Designing a Minibinder for an Orrella ATPase

The target was an ATPase with chaperone activity from Orrella, or possibly one domain of it.

Target sequence: MSDERQILIPQAFLRLYQHPVSGKPIAPRAWLEERHELCEDFSQLLAQQVQAKVLDLGITRDDALERVARGLDADPAPLSLSAQEISWVKSRVAEILYHG

Starting binder sequence: MSEDEEEEEERKETRLLRFIIKKFQEMVELLREYGITDPEEIMRLIEEVREEIEKRAEKVGFSTEKALAFFEMLLDFFEDFKEEYKRKLRKKQ

The predicted pose of the binder on its target:
Amino acid sequence: MSDERQILIPQAFLRLYQHPVSGKPIAPRAWLEERHELCEDFSQLLAQQVQAKVLDLGITRDDALERVARGLDADPAPLSLSAQEISWVKSRVAEILYHG
Amino acid sequence: MSEDEEEEEERKETRLLRFIIKKFQEMVELLREYGITDPEEIMRLIEEVREEIEKRAEKVGFSTEKALAFFEMLLDFFEDFKEEYKRKLRKKQ
């Protein structure tokens, strides 16, 4: 395997941009890499703030996560993320919180 | 405009949004590192970050309105900023 591929894109993210029949990518690799990195950066930021709210306010992780999910759904237009990217972010934030 | 140029425009947008996220993180880290709780200092920092975002968006030819809307959304997720920012807006009414 070539060393030029140092960034791994999760299969769940790749599926957002695969043709549903052929399974082939419907977007260029460089674009996908940058979109994934954007969504990951955003997920990490949100996870950090969820954890801070848990500590500062004494609410549960589930409560804090629900607040974030509600905010993402209430006004998605400024996010510049597709609906499928928003769904991925929600899942990724939960994964970060319960994995680490 | 070719498909390559359209793709490059989308990638510029993506990089701008990543810039905004990083500036927001730096702002939060500064607030926590120095224990900044004074509402006026918080609002000054917010305005400094807003200005940096506007300058970067103009430099890359991206909508400053959309860039700032994204920043506003980040502020809404962080309650400490939300209350002070909304209070300042109400004074203009």

All structures and outcomes described here are a model's predictions and have not been verified by experiment.

The first mutant changed the binder's leucine 17 to isoleucine and arginine 18 to tyrosine. In the first helix, Leu17 had rested against the target's Leu38, while Arg18 lay across Glu37 and Leu38 and formed a salt bridge with Asp41. This mutant was far less likely to bind, by the model, and could not be placed reliably. Tyrosine cannot supply a positive charge to this acidic patch, a plausible cause, although Ile17 may have contributed.

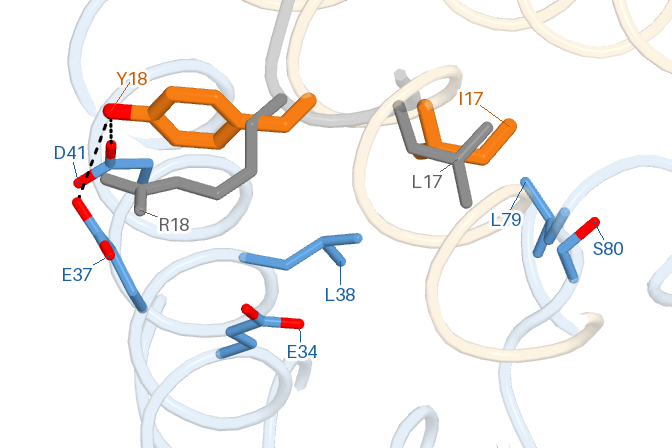
Leucine 17 to isoleucine and arginine 18 to tyrosine near Glu37, Leu38 and Asp41, with old side chains gray, new ones orange and target residues blue. Throughout, dashed lines are the polar contacts of just the one model drawn; the text goes by what most predictions agree on, which may be fewer bonds.

Again from the starting design, glutamate 10 was changed to isoleucine and lysine 22 to glutamine. Glu10 had hydrogen bonded to the target's Trp31, and Lys22 had paired with its Asp41. The modelled interaction was essentially unchanged. Ile10 leaned on Trp31, Gln22 made no lasting contact, and the backbone of the binder's Phe77 gained a hydrogen bond to the target's Gln49. Either the lost polar contacts mattered little or the new contacts offset them.

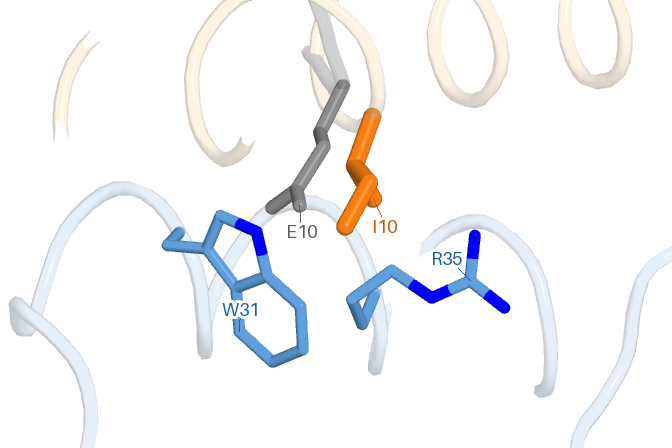
Glutamate 10 to isoleucine beside the target's Trp31 and Arg35.

Another mutant took arginine 32 to methionine and phenylalanine 77 to valine. Arg32 had only grazed the target, whereas Phe77, in the third helix, sat among its Leu46, Val68, Gly71 and Leu72. The calculation disfavored the pair. Met32 made no lasting contact, and Val77 lay against Gln49 instead. Valine was probably too small to fill the hydrophobic pocket, and new contacts from the binder's Phe81 and Lys88 did not compensate.

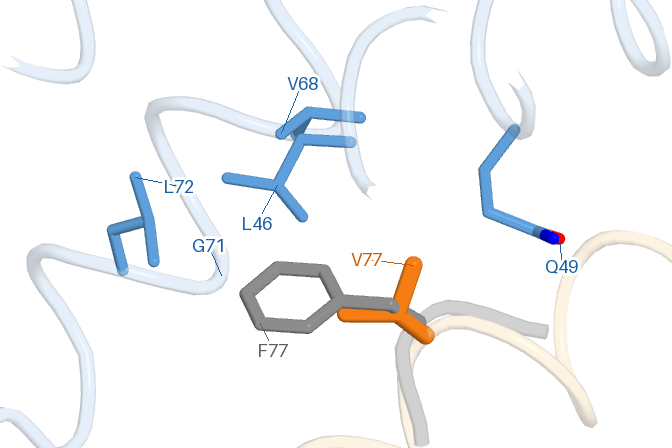
Phenylalanine 77 to valine with the target's Leu46, Gln49, Val68, Gly71 and Leu72.

Next, phenylalanine 78 became alanine and phenylalanine 81 became serine. Phe78 had pressed against the target's Leu45 and Gln49, while Phe81 had no consistent partner. The modelled interaction got stronger, and this became the best design so far. Ala78 only brushed Gln49, and Ser81 lightly touched Lys53 and Leu57. These sparse contacts do not explain the gain, though removing two bulky rings may have let the helix settle better.

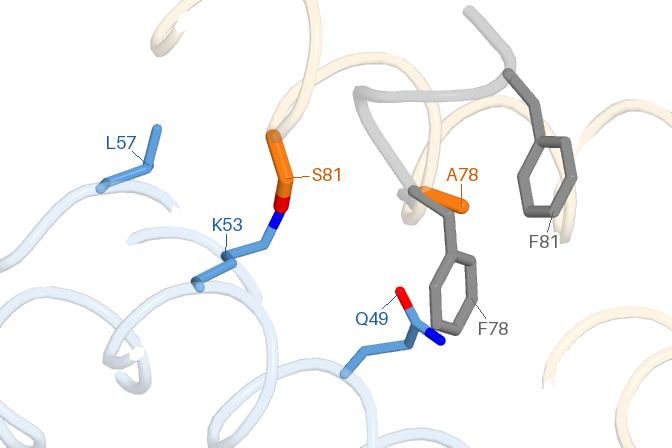
Phenylalanine 78 to alanine and phenylalanine 81 to serine near the target's Gln49, Lys53 and Leu57.

On that background, glutamate 3 was changed to arginine, arginine 11 to methionine and tyrosine 85 to asparagine. Of these, only Arg11 had engaged the target, lying on Trp31 and forming a salt bridge with Glu34. The calculation favored the mutant, and all three mutations were carried forward. Met11 covered the target's Ala30, Trp31 and Glu34, Asn85 hydrogen bonded to its Arg67, and Arg3 stayed free. The binder's Arg15 and Arg18 also made new contacts with Glu34. Methionine's flexible, nonpolar chain may suit the surface around Trp31, but its share of the gain was not isolated.

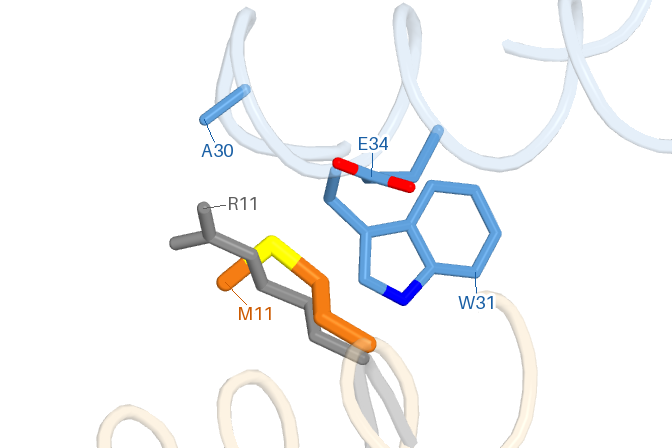
Arginine 11 to methionine against the target's Ala30, Trp31 and Glu34.

Alanine 69 to phenylalanine was then combined with glutamate 84 to methionine. Ala69 had just reached the target's Pro78, and Glu84 had skimmed its Arg67 and Arg70. By the model, binding was about as likely as before, and neither mutation was kept. Phe69 lay on Pro78, but the binder's Met73 lost its contact there, so one contact may simply have replaced another. Met84 found no regular partner.

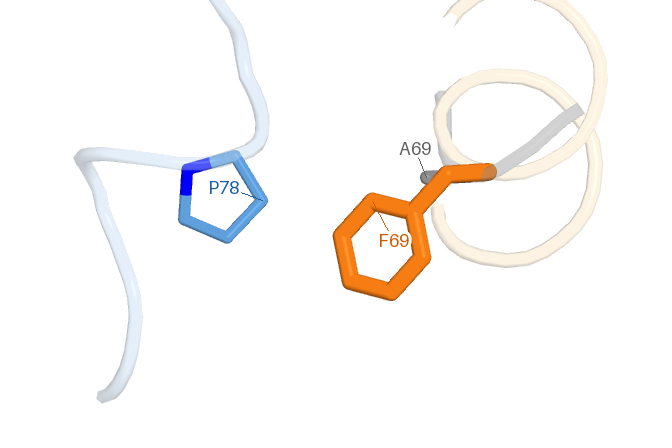
Alanine 69 to phenylalanine next to the target's Pro78.

The following mutant changed both glutamate 10 and methionine 73 to tyrosine. Glu10 had its hydrogen bond to the target's Trp31, and Met73 rested on the loop residues Pro78 and Leu79. The modelled interaction weakened. Tyr10 scarcely reached Trp31, while Tyr73 kept the loop contacts and added hydrogen bonds to the backbone of the target's Gly71 and Asp75. The added contacts did not produce a better design, perhaps because position 10 lost its hold or a rigid ring fitted the loop less comfortably.

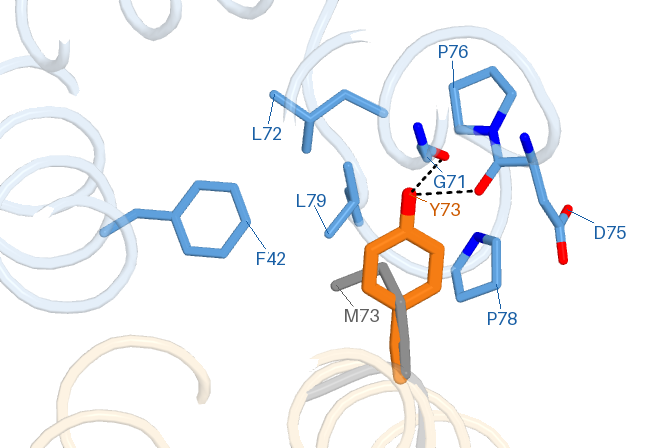
Methionine 73 to tyrosine near the target's Gly71, Asp75, Pro78 and Leu79.

Threonine 14 was next changed to alanine and leucine 17 to asparagine. Thr14 had touched the target's Glu34, Arg35 and Leu38, hydrogen bonding to Arg35, and Leu17 had also met Leu38. The model judged this mutant more likely to bind, making it the best design so far. Ala14 still lay against Glu34 and Leu38, and Asn17 made only glancing contact. The binder's Arg18 lost its salt bridge to Glu34, while its Phe77 gained contact with the target's Phe42. A small residue at 14 may let the helices sit closer, though either mutation could have been responsible.

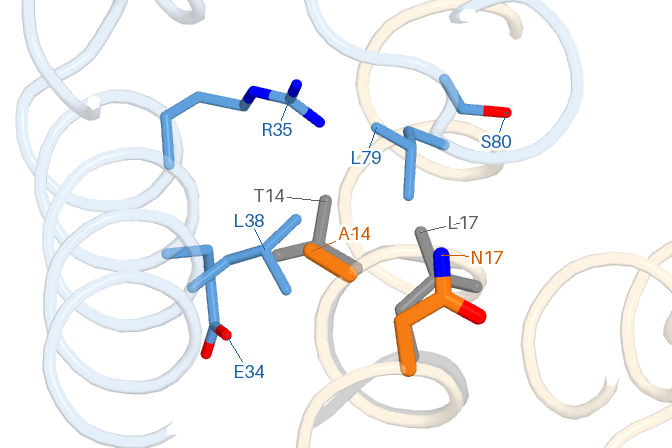
Threonine 14 to alanine and leucine 17 to asparagine near the target's Glu34, Arg35 and Leu38.

From this design, phenylalanine 77 was changed to glutamate and aspartate 80 to tyrosine. Phe77 had filled the target's hydrophobic pocket, and Asp80 had formed a salt bridge with its Lys53. The modelled interaction became much weaker. The binder shifted, leaving Glu77 against the target's Pro28 and Tyr80 faintly touching its His19. Burying a charge among nonpolar residues is costly, which, with the lost salt bridge, probably displaced the helix.

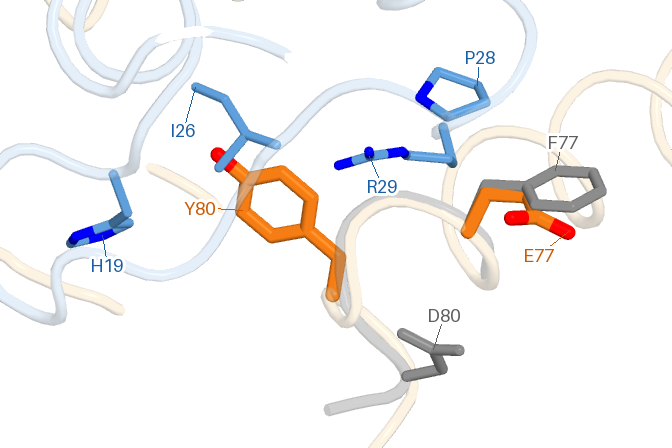
Phenylalanine 77 to glutamate and aspartate 80 to tyrosine with the target's His19 and Pro28.

Arginine 18 and isoleucine 21 were then both replaced by alanine. Arg18 had formed salt bridges with the target's Glu37 and Asp41, and Ile21 had nestled against Asp41, Phe42 and Leu45. The calculation strongly disfavored the mutant and found no dependable placement for it. Two methyl groups presumably could not replace the charge pairing and hydrophobic contact at the middle of the helix.

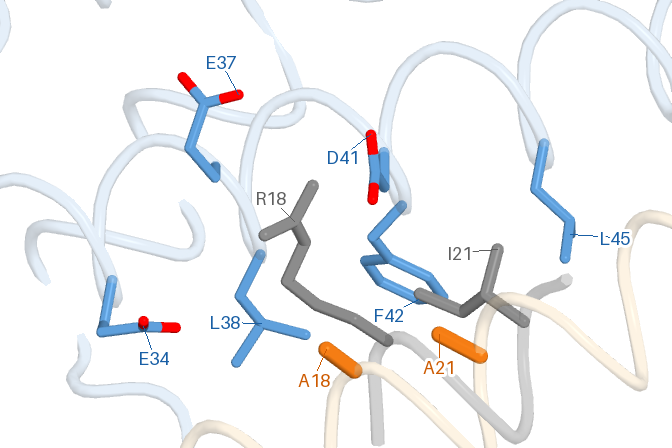
Arginine 18 and isoleucine 21 to alanine, facing the target's Glu37, Asp41, Phe42 and Leu45.

Glutamate 7 to isoleucine was paired with arginine 18 to phenylalanine. Glu7 had lain against the target's Pro28 and Trp31, and Arg18 against its acidic patch. Binding became far less likely, by the model, and the binder's position was uncertain. Like tyrosine, phenylalanine offered bulk without charge, which pointed again to position 18 without excluding an effect of Ile7.

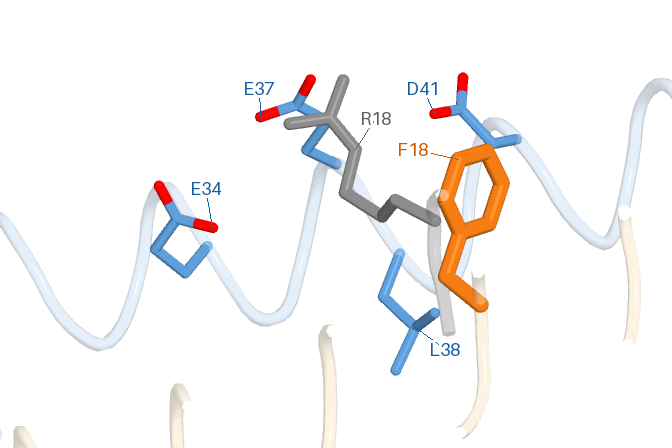
Arginine 18 to phenylalanine near the target's Glu34, Glu37, Leu38 and Asp41.

Another mutant changed methionine 11 back to arginine, phenylalanine 24 to methionine and alanine 69 to leucine. Met11 had covered the target's Trp31 patch, Phe24 had met its Leu45, and Ala69 had grazed its Pro78. The modelled interaction was far weaker, with no well-defined complex. Earlier designs had accommodated Arg11 and a large residue at 69, so losing the Phe24 ring was a reasonable suspect, though an unproven one.

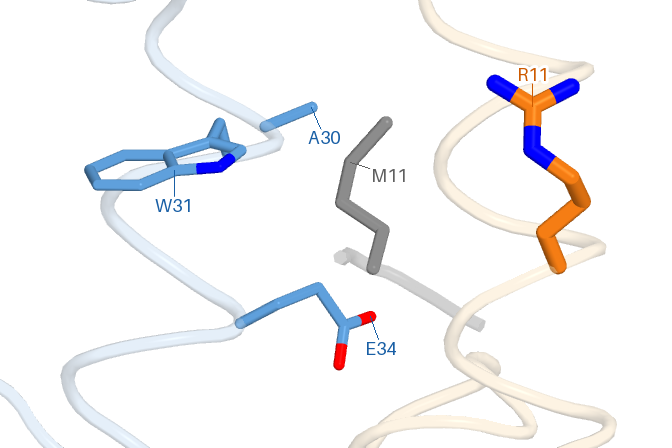
Methionine 11 to arginine beside the target's Ala30, Trp31 and Glu34.

Next came arginine 18 to histidine, alanine 69 to tryptophan and asparagine 85 to methionine. Arg18 had bridged the target's Glu37 and Asp41, Ala69 had brushed its Pro78, and Asn85 by now had no lasting contact. The calculation heavily disfavored this combination. His18 touched both acids and hydrogen bonded to Asp41, but formed no salt bridge. Trp69 lay on the target's Ala77 and Pro78, Met85 remained free, and the binder's Ala14 and Ser81 lost contacts. Histidine, shorter and mostly neutral, was probably a poor substitute for arginine.

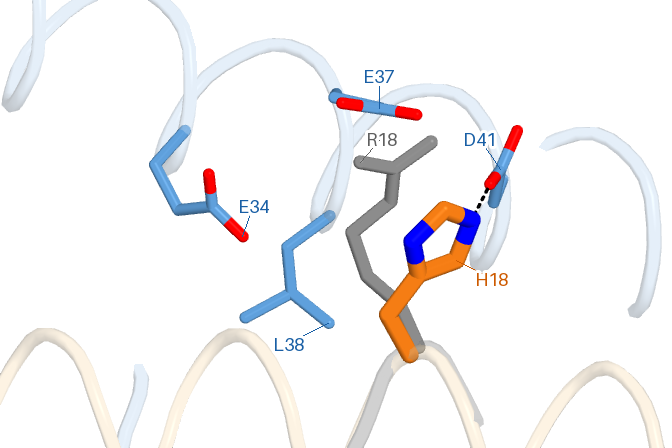
Arginine 18 to histidine with the target's Glu34, Glu37, Leu38 and Asp41.

Alanine 14 was then changed to valine, together with arginine 18 to tyrosine. Ala14 had fitted against the target's Glu34 and Leu38, one helical turn from the salt bridges of Arg18. The model rated binding far less likely and could not settle on an arrangement. Since the similarly shaped threonine had been accommodated at 14, the missing charge at 18 was the likelier cause.

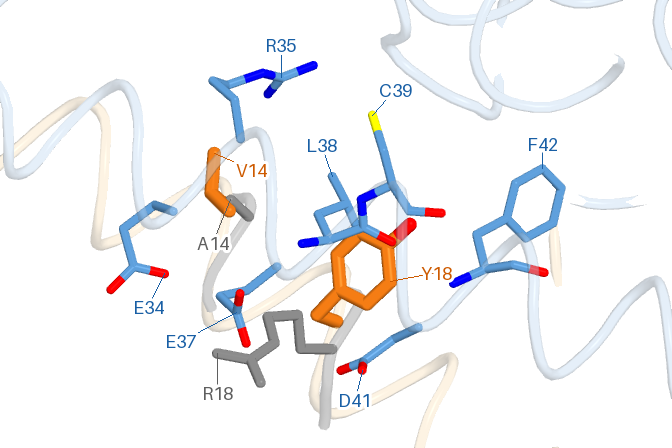
Alanine 14 to valine and arginine 18 to tyrosine near the target's Glu34, Glu37, Leu38 and Asp41.

Methionine 11 to phenylalanine was tried with phenylalanine 70 to leucine. Met11 had contacted the target's Ala30, Trp31 and Glu34, and Phe70 its Leu79. The modelled interaction weakened sharply. Phe11 kept the same partners and Leu70 reached both Pro78 and Leu79, but the binder's Glu7 lost Pro28 and Trp31, and its Ala14 lost Leu38. A stiff ring at 11 may have pried this end of the helix away, although Leu70 could also have mattered.

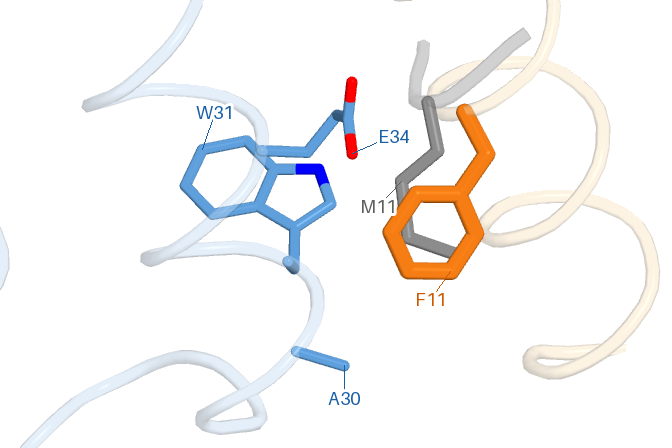
Methionine 11 to phenylalanine against the target's Ala30, Trp31 and Glu34.

A further mutant changed arginine 3 to isoleucine, methionine 11 to tryptophan and arginine 18 to lysine. Arg3 had skimmed the target's Trp31, Met11 had rested on it, and Arg18 had paired with Glu37 and Asp41. The mutant was disfavored by the calculation, though less severely than the others altered at 18. Ile3 made no lasting contact, and Trp11 kept methionine's partners. Lys18 formed salt bridges with Glu34 and Glu37 but not Asp41, while the binder's Ala14 and Arg15 lost packing contacts. Keeping the charge may have limited the damage, while a large ring at 11 again accompanied a loosened helix.

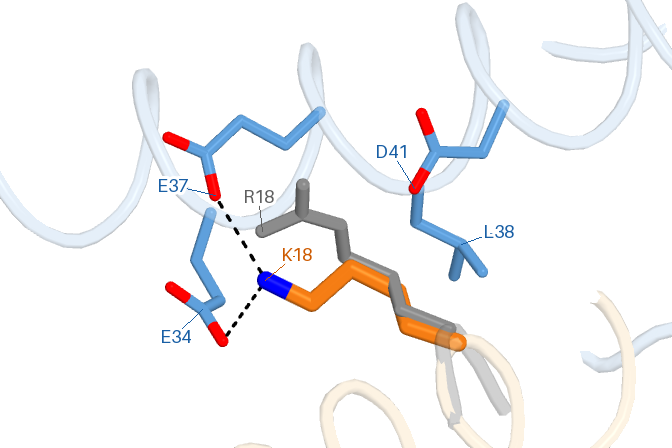
Arginine 18 to lysine among the target's Glu34, Glu37, Leu38 and Asp41.

Isoleucine 21 was changed to arginine and aspartate 80 to glutamine. Ile21 had sat against the target's Asp41, Phe42 and Leu45, and Asp80 had paired with its Lys53. By the model, this mutant was much less likely to bind, and no credible complex emerged. Despite the nearby Asp41, a long, charged side chain probably suited this largely nonpolar site poorly, and glutamine could not preserve the salt bridge.

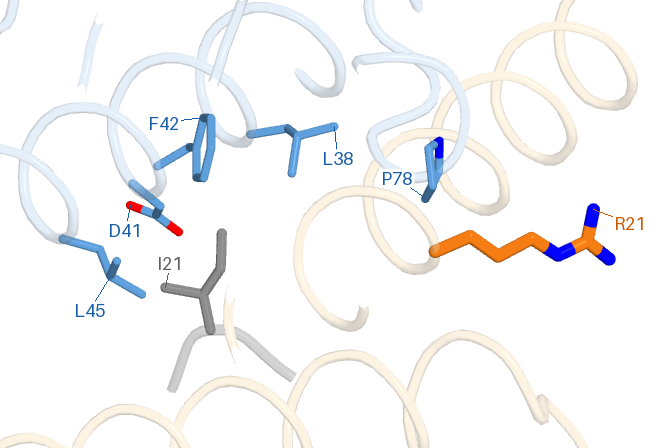
Isoleucine 21 to arginine near the target's Leu38, Asp41, Phe42 and Leu45.

The best design overall therefore carried Arg3, Met11, Ala14, Asn17, Ala78, Ser81 and Asn85. Its modelled interaction was far stronger than that of the starting design, and its interface was confidently predicted.

Final binder sequence: MSRDEEEEEEMKEARLNRFIIKKFQEMVELLREYGITDPEEIMRLIEEVREEIEKRAEKVGFSTEKALAFFEMLLDFAEDSKEENKRKLRKKQ

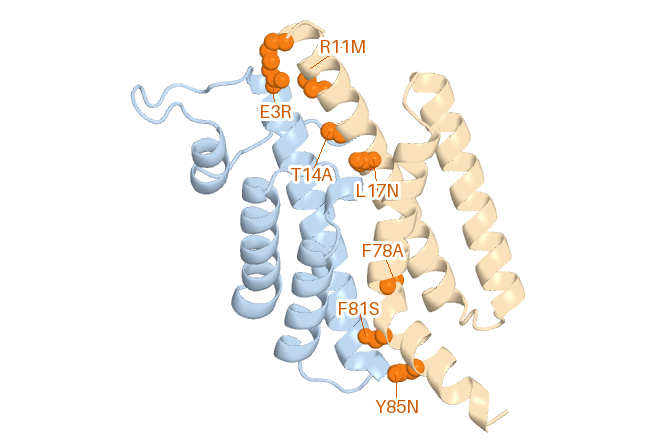
The final complex, with the target pale blue, the binder pale orange and side chains that differ from the start as orange spheres.

For this target, the predictions favor a binder whose first helix presents arginine at 18 to the target's Glu37 and Asp41, with hydrophobic Ile21 and Phe24 against the surface around its Leu45. On the third helix, they favor phenylalanine at 77 in the pocket formed by the target's Phe42, Leu46, Val68, Gly71 and Leu72, supported by nonpolar residues at 70, 73 and 74 and an aspartate at 80 facing its Lys53. Flexible methionine at 11 and small residues at 14, 78 and 81 belonged to the favored combinations. The predictions argue against removing the charge at 18, shrinking or charging 21 or 77, and placing aromatic rings at 11. Because every mutant combined mutations, these preferences are inferences from recurring patterns rather than isolated effects.